# Editing a nanobody against a Frankiaceae Aur1/Ipt1 domain-containing protein

A loop leucine marks the binding site on the target, an inositolphosphotransferase Aur1/Ipt1 domain-containing protein from Frankiaceae. It nestles between the framework and binding loops (CDRs) of a 123-residue nanobody. All structures and binding effects described here, however reasonable they look, are computed rather than measured.

Target sequence: MTAPTAGPTRVGVHIAEDIDYYASPLGDPEIVAEERRHFADGTWTAYLLCTVVECPHCGHHYTTDALAGVVVETTSLVDAIVWADDPSLADADDYLHEQIRDLIDTEQANPTPPTEWVPLPVP

Starting nanobody: QVQLQESGGGLVQAGGSLRLSCAASGQISRIYEMGWFRQAPGKEREFVALIYWSLSTTYYADSVQGRFTISRDNAETTVYLQMNSLKPEDTAVYYCAAEVRVVREGSEYEVYWGQGTQVTVSS

Here is the predicted structure of the unmutated complex.
Amino acid sequence: MTAPTAGPTRVGVHIAEDIDYYASPLGDPEIVAEERRHFADGTWTAYLLCTVVECPHCGHHYTTDALAGVVVETTSLVDAIVWADDPSLADADDYLHEQIRDLIDTEQANPTPPTEWVPLPVP
Amino acid sequence: QVQLQESGGGLVQAGGSLRLSCAASGQISRIYEMGWFRQAPGKEREFVALIYWSLSTTYYADSVQGRFTISRDNAETTVYLQMNSLKPEDTAVYYCAAEVRVVREGSEYEVYWGQGTQVTVSS
Repeated sequence: MTAPTAGPTRVGVHIAEDIDYYASPLGDPEIVAEERRHFADGTWTAYLLCTVVECPHCGHHYTTDALAGVVVETTSLVDAIVWADDPSLADADDYLHEQIRDLIDTEQANPTPPTEWVPLPVP
Repeated sequence: QVQLQESGGGLVQAGGSLRLSCAASGQISRIYEMGWFRQAPGKEREFVALIYWSLSTTYYADSVQGRFTISRDNAETTVYLQMNSLKPEDTAVYYCAAEVRVVREGSEYEVYWGQGTQVTVSS
């Protein structure tokens, strides 16, 4: 291994659809039906957010945490990684970006040891 | 641990109003949703209202639609139930419930319940 001095571990969040999400556990049958209509017409999406680290030596991506069932109004961010250093992350103030920042902040405050990194699946 | 504390219950005449509060505290990393349920003596607990932290949409049971309003205060992790035009059939113990993620490795959401607050509507 003869790489130059590596930069810091890069942290971000991978955004995917939570395909296993069904409905709010607090909803009665009528509420569940209304939620399912929003998912069916695409106005709501349940997201799966995975904290991602990029190995500074190899450039591969790994996950260190996951947050499932993040239901918001549908956005165009699906299948993307939002990195901690993305300038747009500091400006956004919606719920989805709040969760992204919280995941990044948690990982940065208490970095996951590389022995616990899980490879990020590719499609 | 997560604790939910209801307050604001009491005795009120029919046609009156009450405002219930539920404050969530403890090792909460994220709140997904909070709701209100009620149970009259000898009856099953029933859904009253639900609010998501991520969405502007709220849900209500048919029996309270137009009379009750659920709202929240993100800064204090608190949900409210404004109850107007109260009827004797609204008499019940009102319970707060929350779907939250606690601080722990790999956790999914968990549902917590308050101990309830009595609402009595006299005719």

Numbering is sequential along each chain, not by an antibody scheme. The leucine, target Leu26, meets binder Glu33, Phe37, Leu50, Ala97 and Val111. Elsewhere on the target, CDR2 covers Glu35, Trp44 and the Val71–Glu73 strand, CDR1 reaches the helix bearing Tyr95, and CDR3 touches Pro25, Asp65 and Leu67. Each design is built on and compared with the baseline, the best design so far.

## Ile31Phe/Leu55Ala

Ile31Phe/Leu55Ala is predicted to be severely damaging. In the starting design, binder Ile31 in CDR1 hydrogen-bonds through its backbone to target Tyr95, while Leu55 in CDR2 rests against target Trp44, Val72 and Glu73. The edited nanobody cannot be placed reliably. Lost hydrophobic packing at 55 and added bulk at 31 are both possible causes.

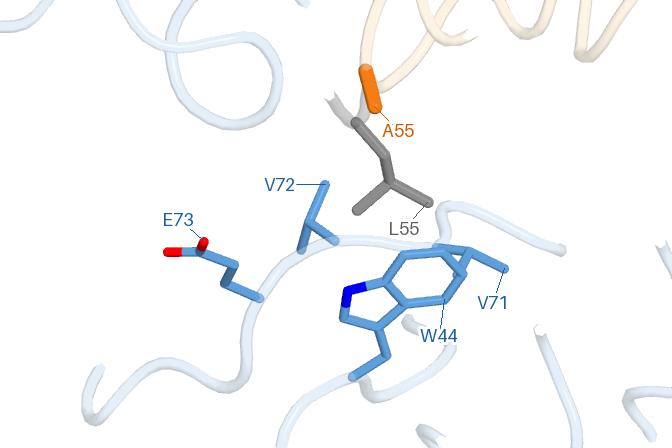
Leu55Ala is shown with the old side chain in gray, the new one in orange, and target Trp44, Val71, Val72 and Glu73 in blue. In every panel, a dashed line is a polar contact in that particular model; only those that persist from model to model count as bonds in the text.

## Arg101Tyr

The CDR3 edit Arg101Tyr is predicted to be damaging. Arginine forms a salt bridge with target Asp65 and lies against Leu67. Tyrosine keeps only the leucine contact, so the missing charge pair is a likely cost.

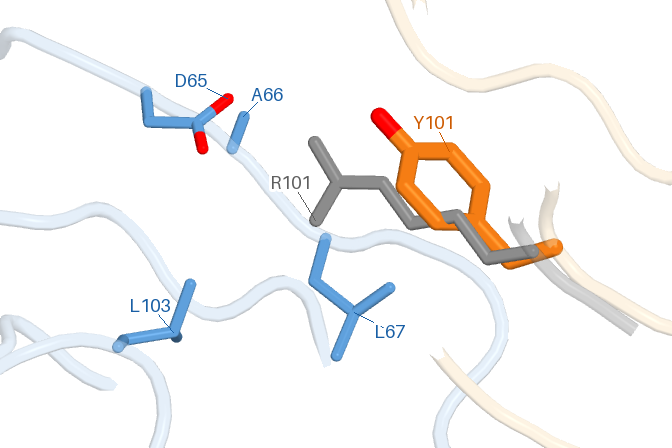
Arg101Tyr appears with target Asp65, Ala66, Leu67 and Leu103.

## Ser54Gly

Ser54Gly, in CDR2, is predicted to be advantageous and becomes the baseline. Serine hydrogen-bonds to the backbone of target Val71 and touches Tyr95, whereas glycine only grazes Val71–Glu73 and Tyr95. Binder Arg101 meanwhile gains packing and a hydrogen bond at the backbone of target Gly69. Removing the side chain may let the loop settle more comfortably against the strand, outweighing the lost bond.

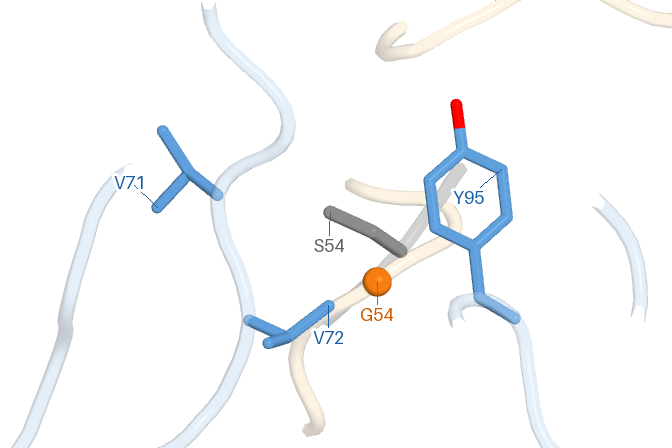
Ser54Gly is drawn beside target Val71, Val72 and Tyr95.

## Ile31Pro

Ile31Pro is predicted to be tolerated, with no clear change, and is not kept. The backbone hydrogen bond to target Tyr95 survives, suggesting that it does not need the isoleucine side chain, although binder Ser29 loses its backbone bond to target Gln99.

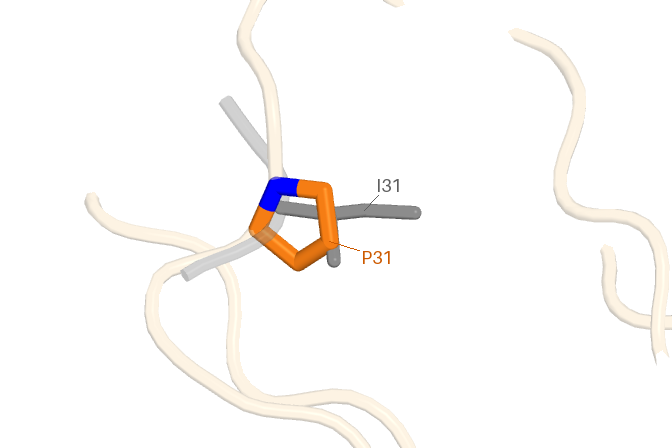
Ile31Pro is shown with no target residue near enough to draw.

## Leu55Tyr/Ser56Glu

Together, Leu55Tyr/Ser56Glu is predicted to be damaging. Tyrosine stays against target Trp44 and Val71 and adds a hydrogen bond to Glu35, but gives up leucine's contacts with Val72 and Glu73. Glutamate loses serine's hydrogen bond to target Glu73 and finds no stable partner, perhaps because the acids repel. Either edit could be responsible.

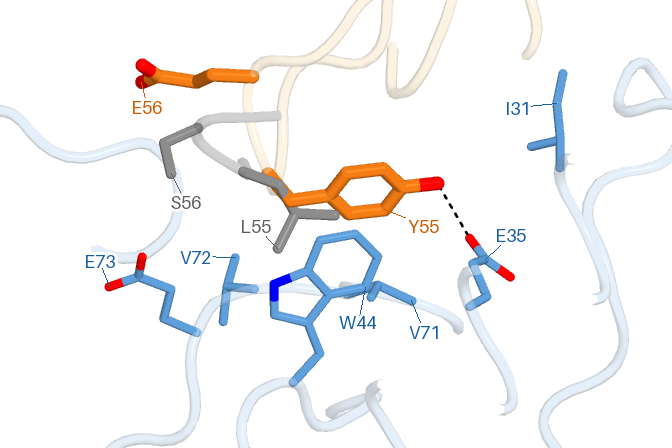
Leu55Tyr/Ser56Glu appears with target residues including Glu35, Trp44, Val71 and Glu73.

## Arg30Gly/Gly54Ala

The prediction for Arg30Gly/Gly54Ala is that it is severely damaging. Binder Arg30 in CDR1 had leaned on target Leu67 and formed a salt bridge with Asp102, and Gly54 had skimmed the target strand. No dependable binding arrangement emerges afterward, so the lost arginine and the added methyl group cannot be weighed separately.

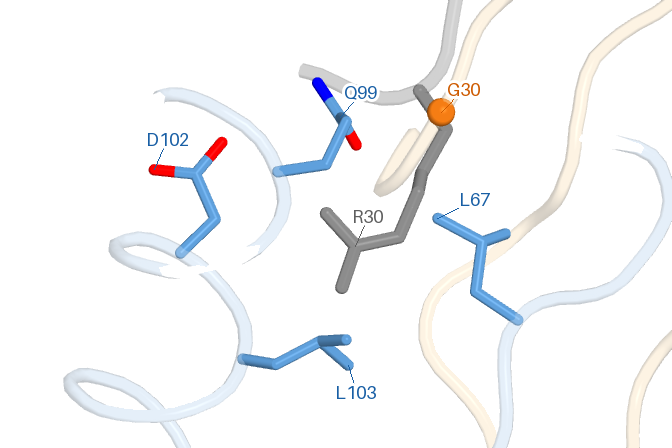
Arg30Gly is shown with target Leu67, Gln99, Asp102 and Leu103.

## Leu50Phe/Arg101Lys

Leu50Phe/Arg101Lys is predicted to be damaging. In CDR2, phenylalanine makes fuller contact with target Leu26 and Ile31 than leucine does. Lysine keeps the hydrogen bond to the target Gly69 backbone and touches Leu67, but lacks arginine's bond and packing with Tyr21. The bond from binder Ser56 to target Glu73 also disappears, and the extra hydrophobic contact apparently does not compensate.

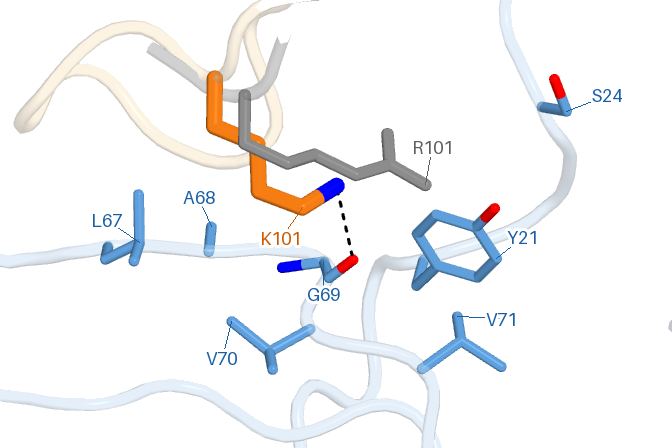
Arg101Lys is drawn with target residues including Tyr21, Leu67 and Gly69.

## Gly54Val

On its own, Gly54Val is predicted to be severely damaging. Glycine lies lightly along target Val71–Glu73 and Tyr95, but with valine the complex cannot be modelled with confidence. Since glycine outperforms serine and valine fares far worse, the likely reason is too little room for a branched side chain.

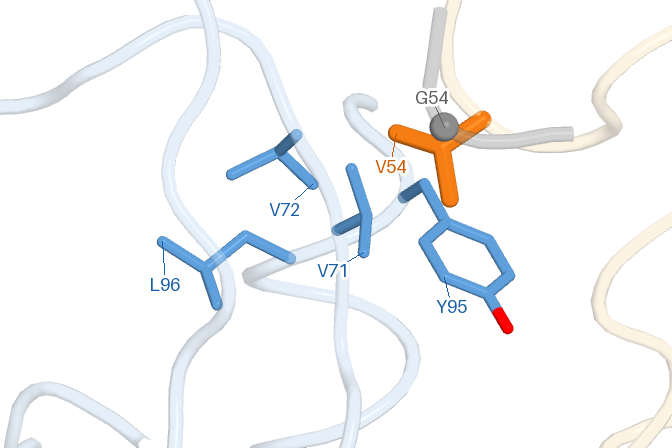
Gly54Val is laid onto the earlier design's pose, beside target Val71, Val72, Tyr95 and Leu96.

## Tyr52Ile/Tyr59Arg

The CDR2 pair Tyr52Ile/Tyr59Arg is predicted to be damaging. Both tyrosines had contacted target Trp44, and Tyr52 had hydrogen-bonded to Glu35. Isoleucine hardly reaches the target, while arginine retains target Ile31 and forms a salt bridge with Glu34. The new charge pair seems a poor exchange for the aromatic contacts, especially as binder Arg30 loses its bridge to target Asp102.

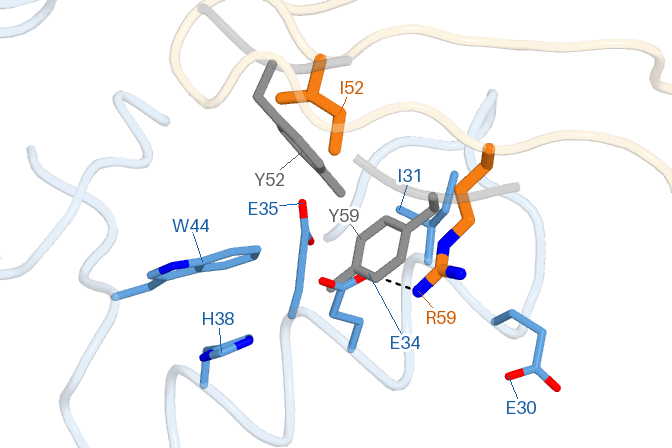
Tyr52Ile/Tyr59Arg appears with target residues including Ile31, Glu34, Glu35 and Trp44.

## Tyr52Asp

Tyr52Asp is predicted to be damaging. The hydrogen bond to target Glu35 and the packing against Glu35 and Trp44 give way to a faint contact with Val71, and the nanobody shifts position. Aspartate is probably too short to replace the ring, and its charge may be unwelcome near Glu35.

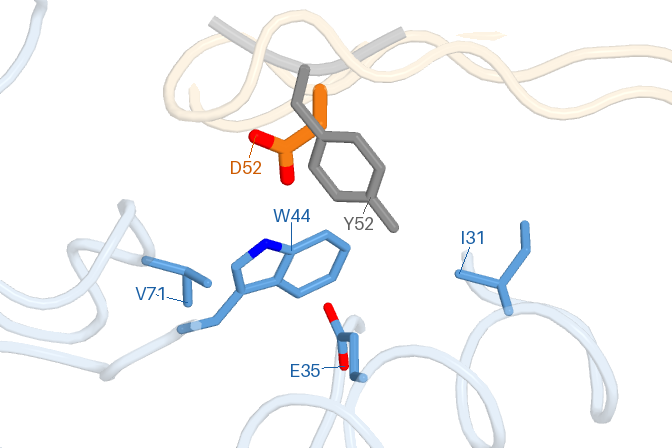
Tyr52Asp is shown with target Ile31, Glu35, Trp44 and Val71.

## Tyr52Arg

The design carrying Tyr52Arg is predicted to be damaged by the edit. Arginine forms a salt bridge with target Glu35 but loses Trp44, and binder Leu55 and Ser56 lose contacts with target Glu73. With aliphatic, acidic and basic replacements all behind, position 52 appears to favor tyrosine's combination of ring and hydroxyl.

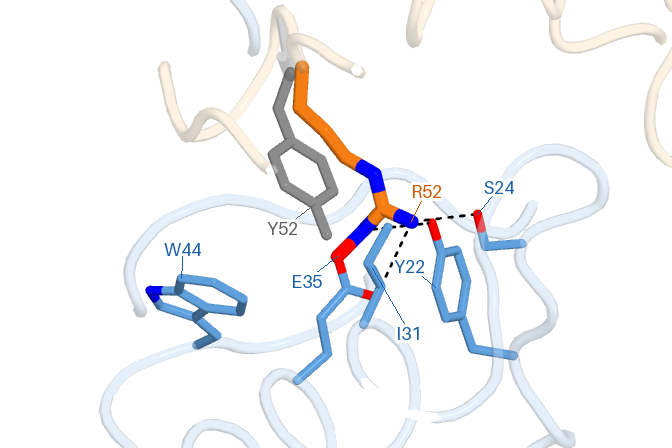
Tyr52Arg is drawn with target Tyr22, Ser24, Ile31, Glu35 and Trp44.

## Tyr32Asn

In CDR1, Tyr32Asn is predicted to be advantageous, and it joins Ser54Gly in the baseline. Tyrosine had rested on target Val71, whereas asparagine only brushes Gly69, Val71 and Tyr95. Binder Arg101 trades its bond to target Gly69 for packing against Leu67, and binder Glu108 reaches target Ala68. A smaller polar residue may help CDR3 seat itself, though the local contacts do not explain the gain.

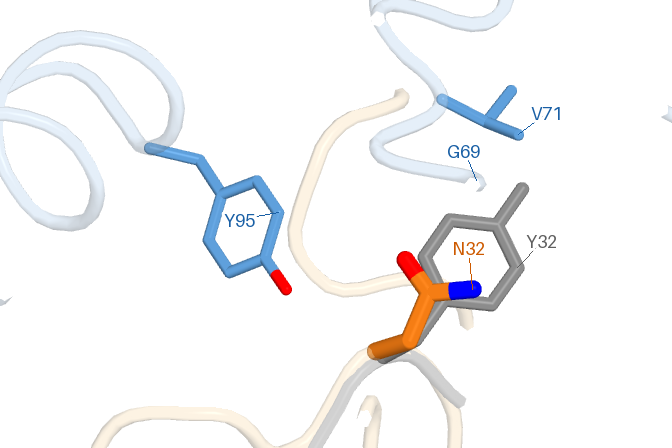
Tyr32Asn appears beside target Gly69, Val71 and Tyr95.

## Tyr109Pro

Tyr109Pro is predicted to be damaging. Both residues touch target Pro25, but neighboring binder Glu108 leaves target Ala68, while binder Asn32 gains a bond to the target Gly69 backbone. These mixed changes give no clear explanation, and proline may simply constrain CDR3 unfavorably.

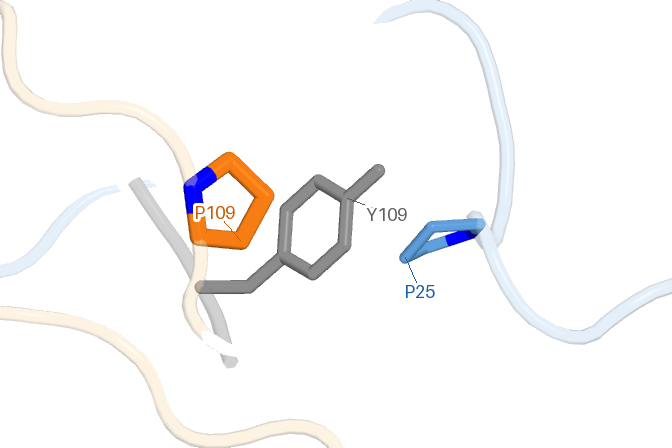
Tyr109Pro is shown with target Pro25.

## Ser56Thr

Ser56Thr is predicted to be tolerated, leaving the baseline unchanged. Both side chains make only marginal contact with target Glu73, so the extra methyl group seems to have little to act on.

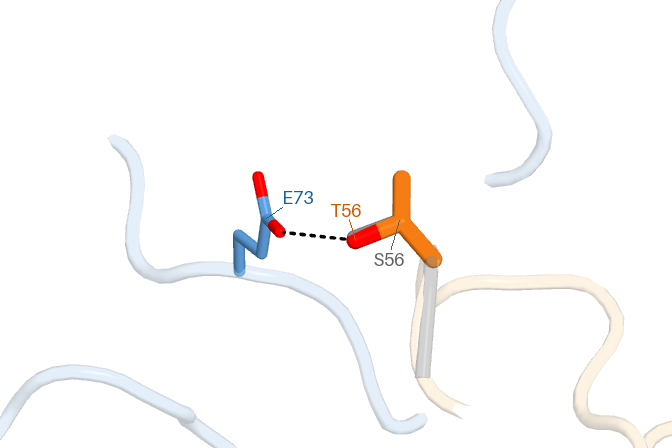
Ser56Thr is drawn beside target Glu73.

## Leu55Ile/Arg104His

Leu55Ile/Arg104His is predicted to be advantageous, and both edits are carried forward. Isoleucine keeps leucine's contacts with target Trp44 and Val71–Glu73, and the backbones of binder Gly54 and Ser56 gain hydrogen bonds to Glu73. Position 104 in CDR3 only skims target Ala66 either way. Isoleucine's preference for an extended backbone could promote the new bonds, although this design does not separate the edits.

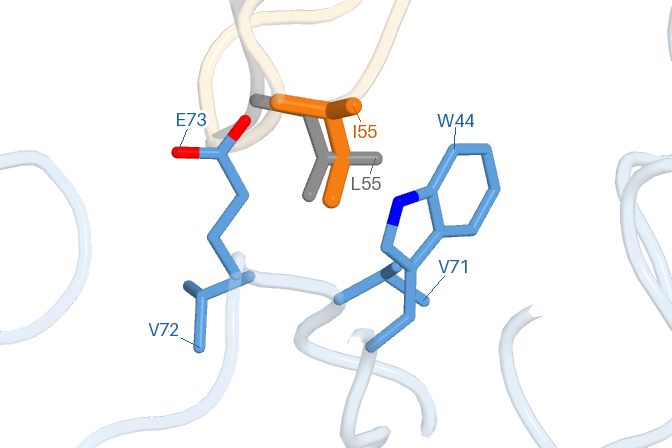
Leu55Ile appears with target Trp44, Val71, Val72 and Glu73.

## Ser56Thr/His104Arg

Ser56Thr/His104Arg is predicted to be tolerated, without net gain, and is not adopted. Threonine preserves serine's hydrogen bonds to target Glu73 and adds some packing, while arginine, like histidine, scarcely meets target Ala66. Restoring arginine at no evident cost hints that position 104 matters little.

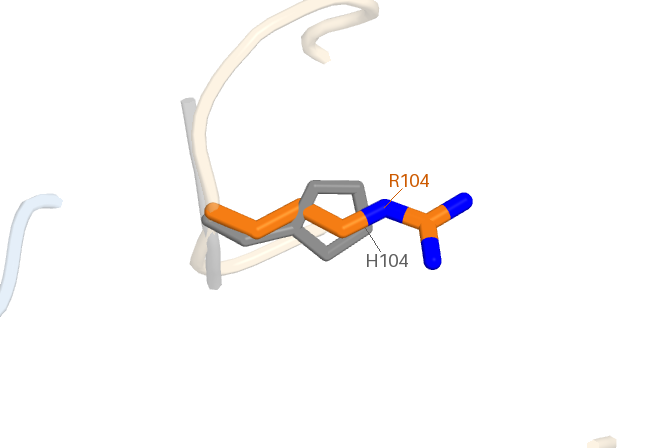
His104Arg is shown with no target residue close enough to include.

## Asn32Leu

Asn32Leu is predicted to be severely damaging. In this baseline, asparagine hydrogen-bonds to target Tyr95, whereas leucine lies against Gly69. Binder Ser29 and Gly54 lose their backbone bonds to target Gln99 and Glu73, and binder Arg30 switches from target Asp102 to Asp65. Leucine is close to asparagine in size, so the position probably needs a polar group, which the original tyrosine also has.

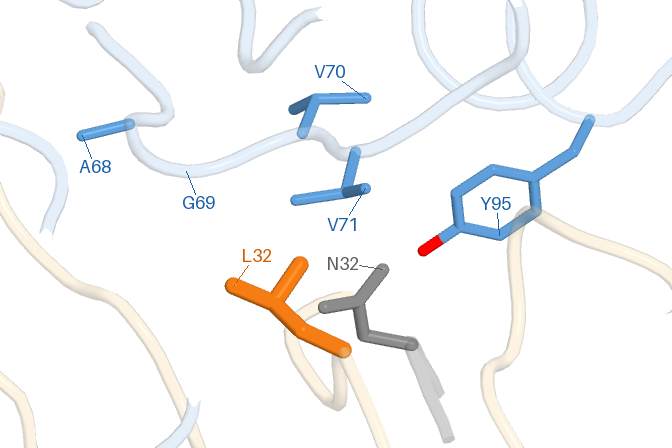
Asn32Leu is drawn with target Ala68, Gly69, Val70, Val71 and Tyr95.

## Ser56Thr beside Ile55

Made alone on this baseline, Ser56Thr is again predicted to be tolerated and is not kept. The backbone and side-chain hydrogen bonds to target Glu73 persist, and the added packing brings no clear benefit. The outcome matches that with Arg104 restored, which points to Ile55 as the source of the earlier gain.

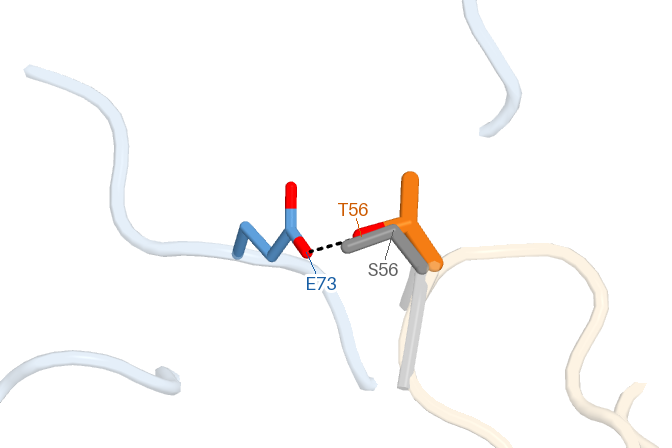
Ser56Thr appears next to target Glu73.

## The final design and what the target favors

The best design carries Tyr32Asn/Ser54Gly/Leu55Ile/Arg104His. It is predicted to be far better than the start, and its interface is modelled with confidence.

Final nanobody: QVQLQESGGGLVQAGGSLRLSCAASGQISRINEMGWFRQAPGKEREFVALIYWGISTTYYADSVQGRFTISRDNAETTVYLQMNSLKPEDTAVYYCAAEVRVVHEGSEYEVYWGQGTQVTVSS

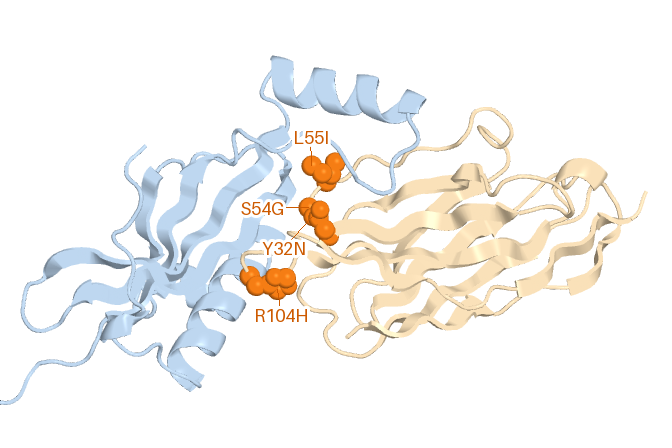
The whole final complex shows the target in pale blue, the binder in pale orange, and side chains that differ from the start as orange spheres.

The predictions favor a CDR2 that fits closely along the target's Val71–Glu73 strand, with glycine at 54, isoleucine at 55, and serine or threonine at 56. Binder Tyr52 suits target Glu35 and Trp44, with binder Tyr59 also covering the tryptophan. In CDR1, they favor a small polar asparagine at 32 facing target Tyr95, alongside Arg30 paired with target Asp102. In CDR3, they prefer Arg101 near target Leu67–Gly69 and Tyr109 against Pro25, while position 104 accepts histidine or arginine. The largely hydrophobic cradle around target Leu26 is retained, though little tested.

The edits to avoid are bulk at binder position 54, leucine at 32, loss of the tyrosine at 52, tyrosine at 101 and proline at 109. On this acidic target, a new salt bridge is not predicted to repay the loss of a well-placed aromatic ring.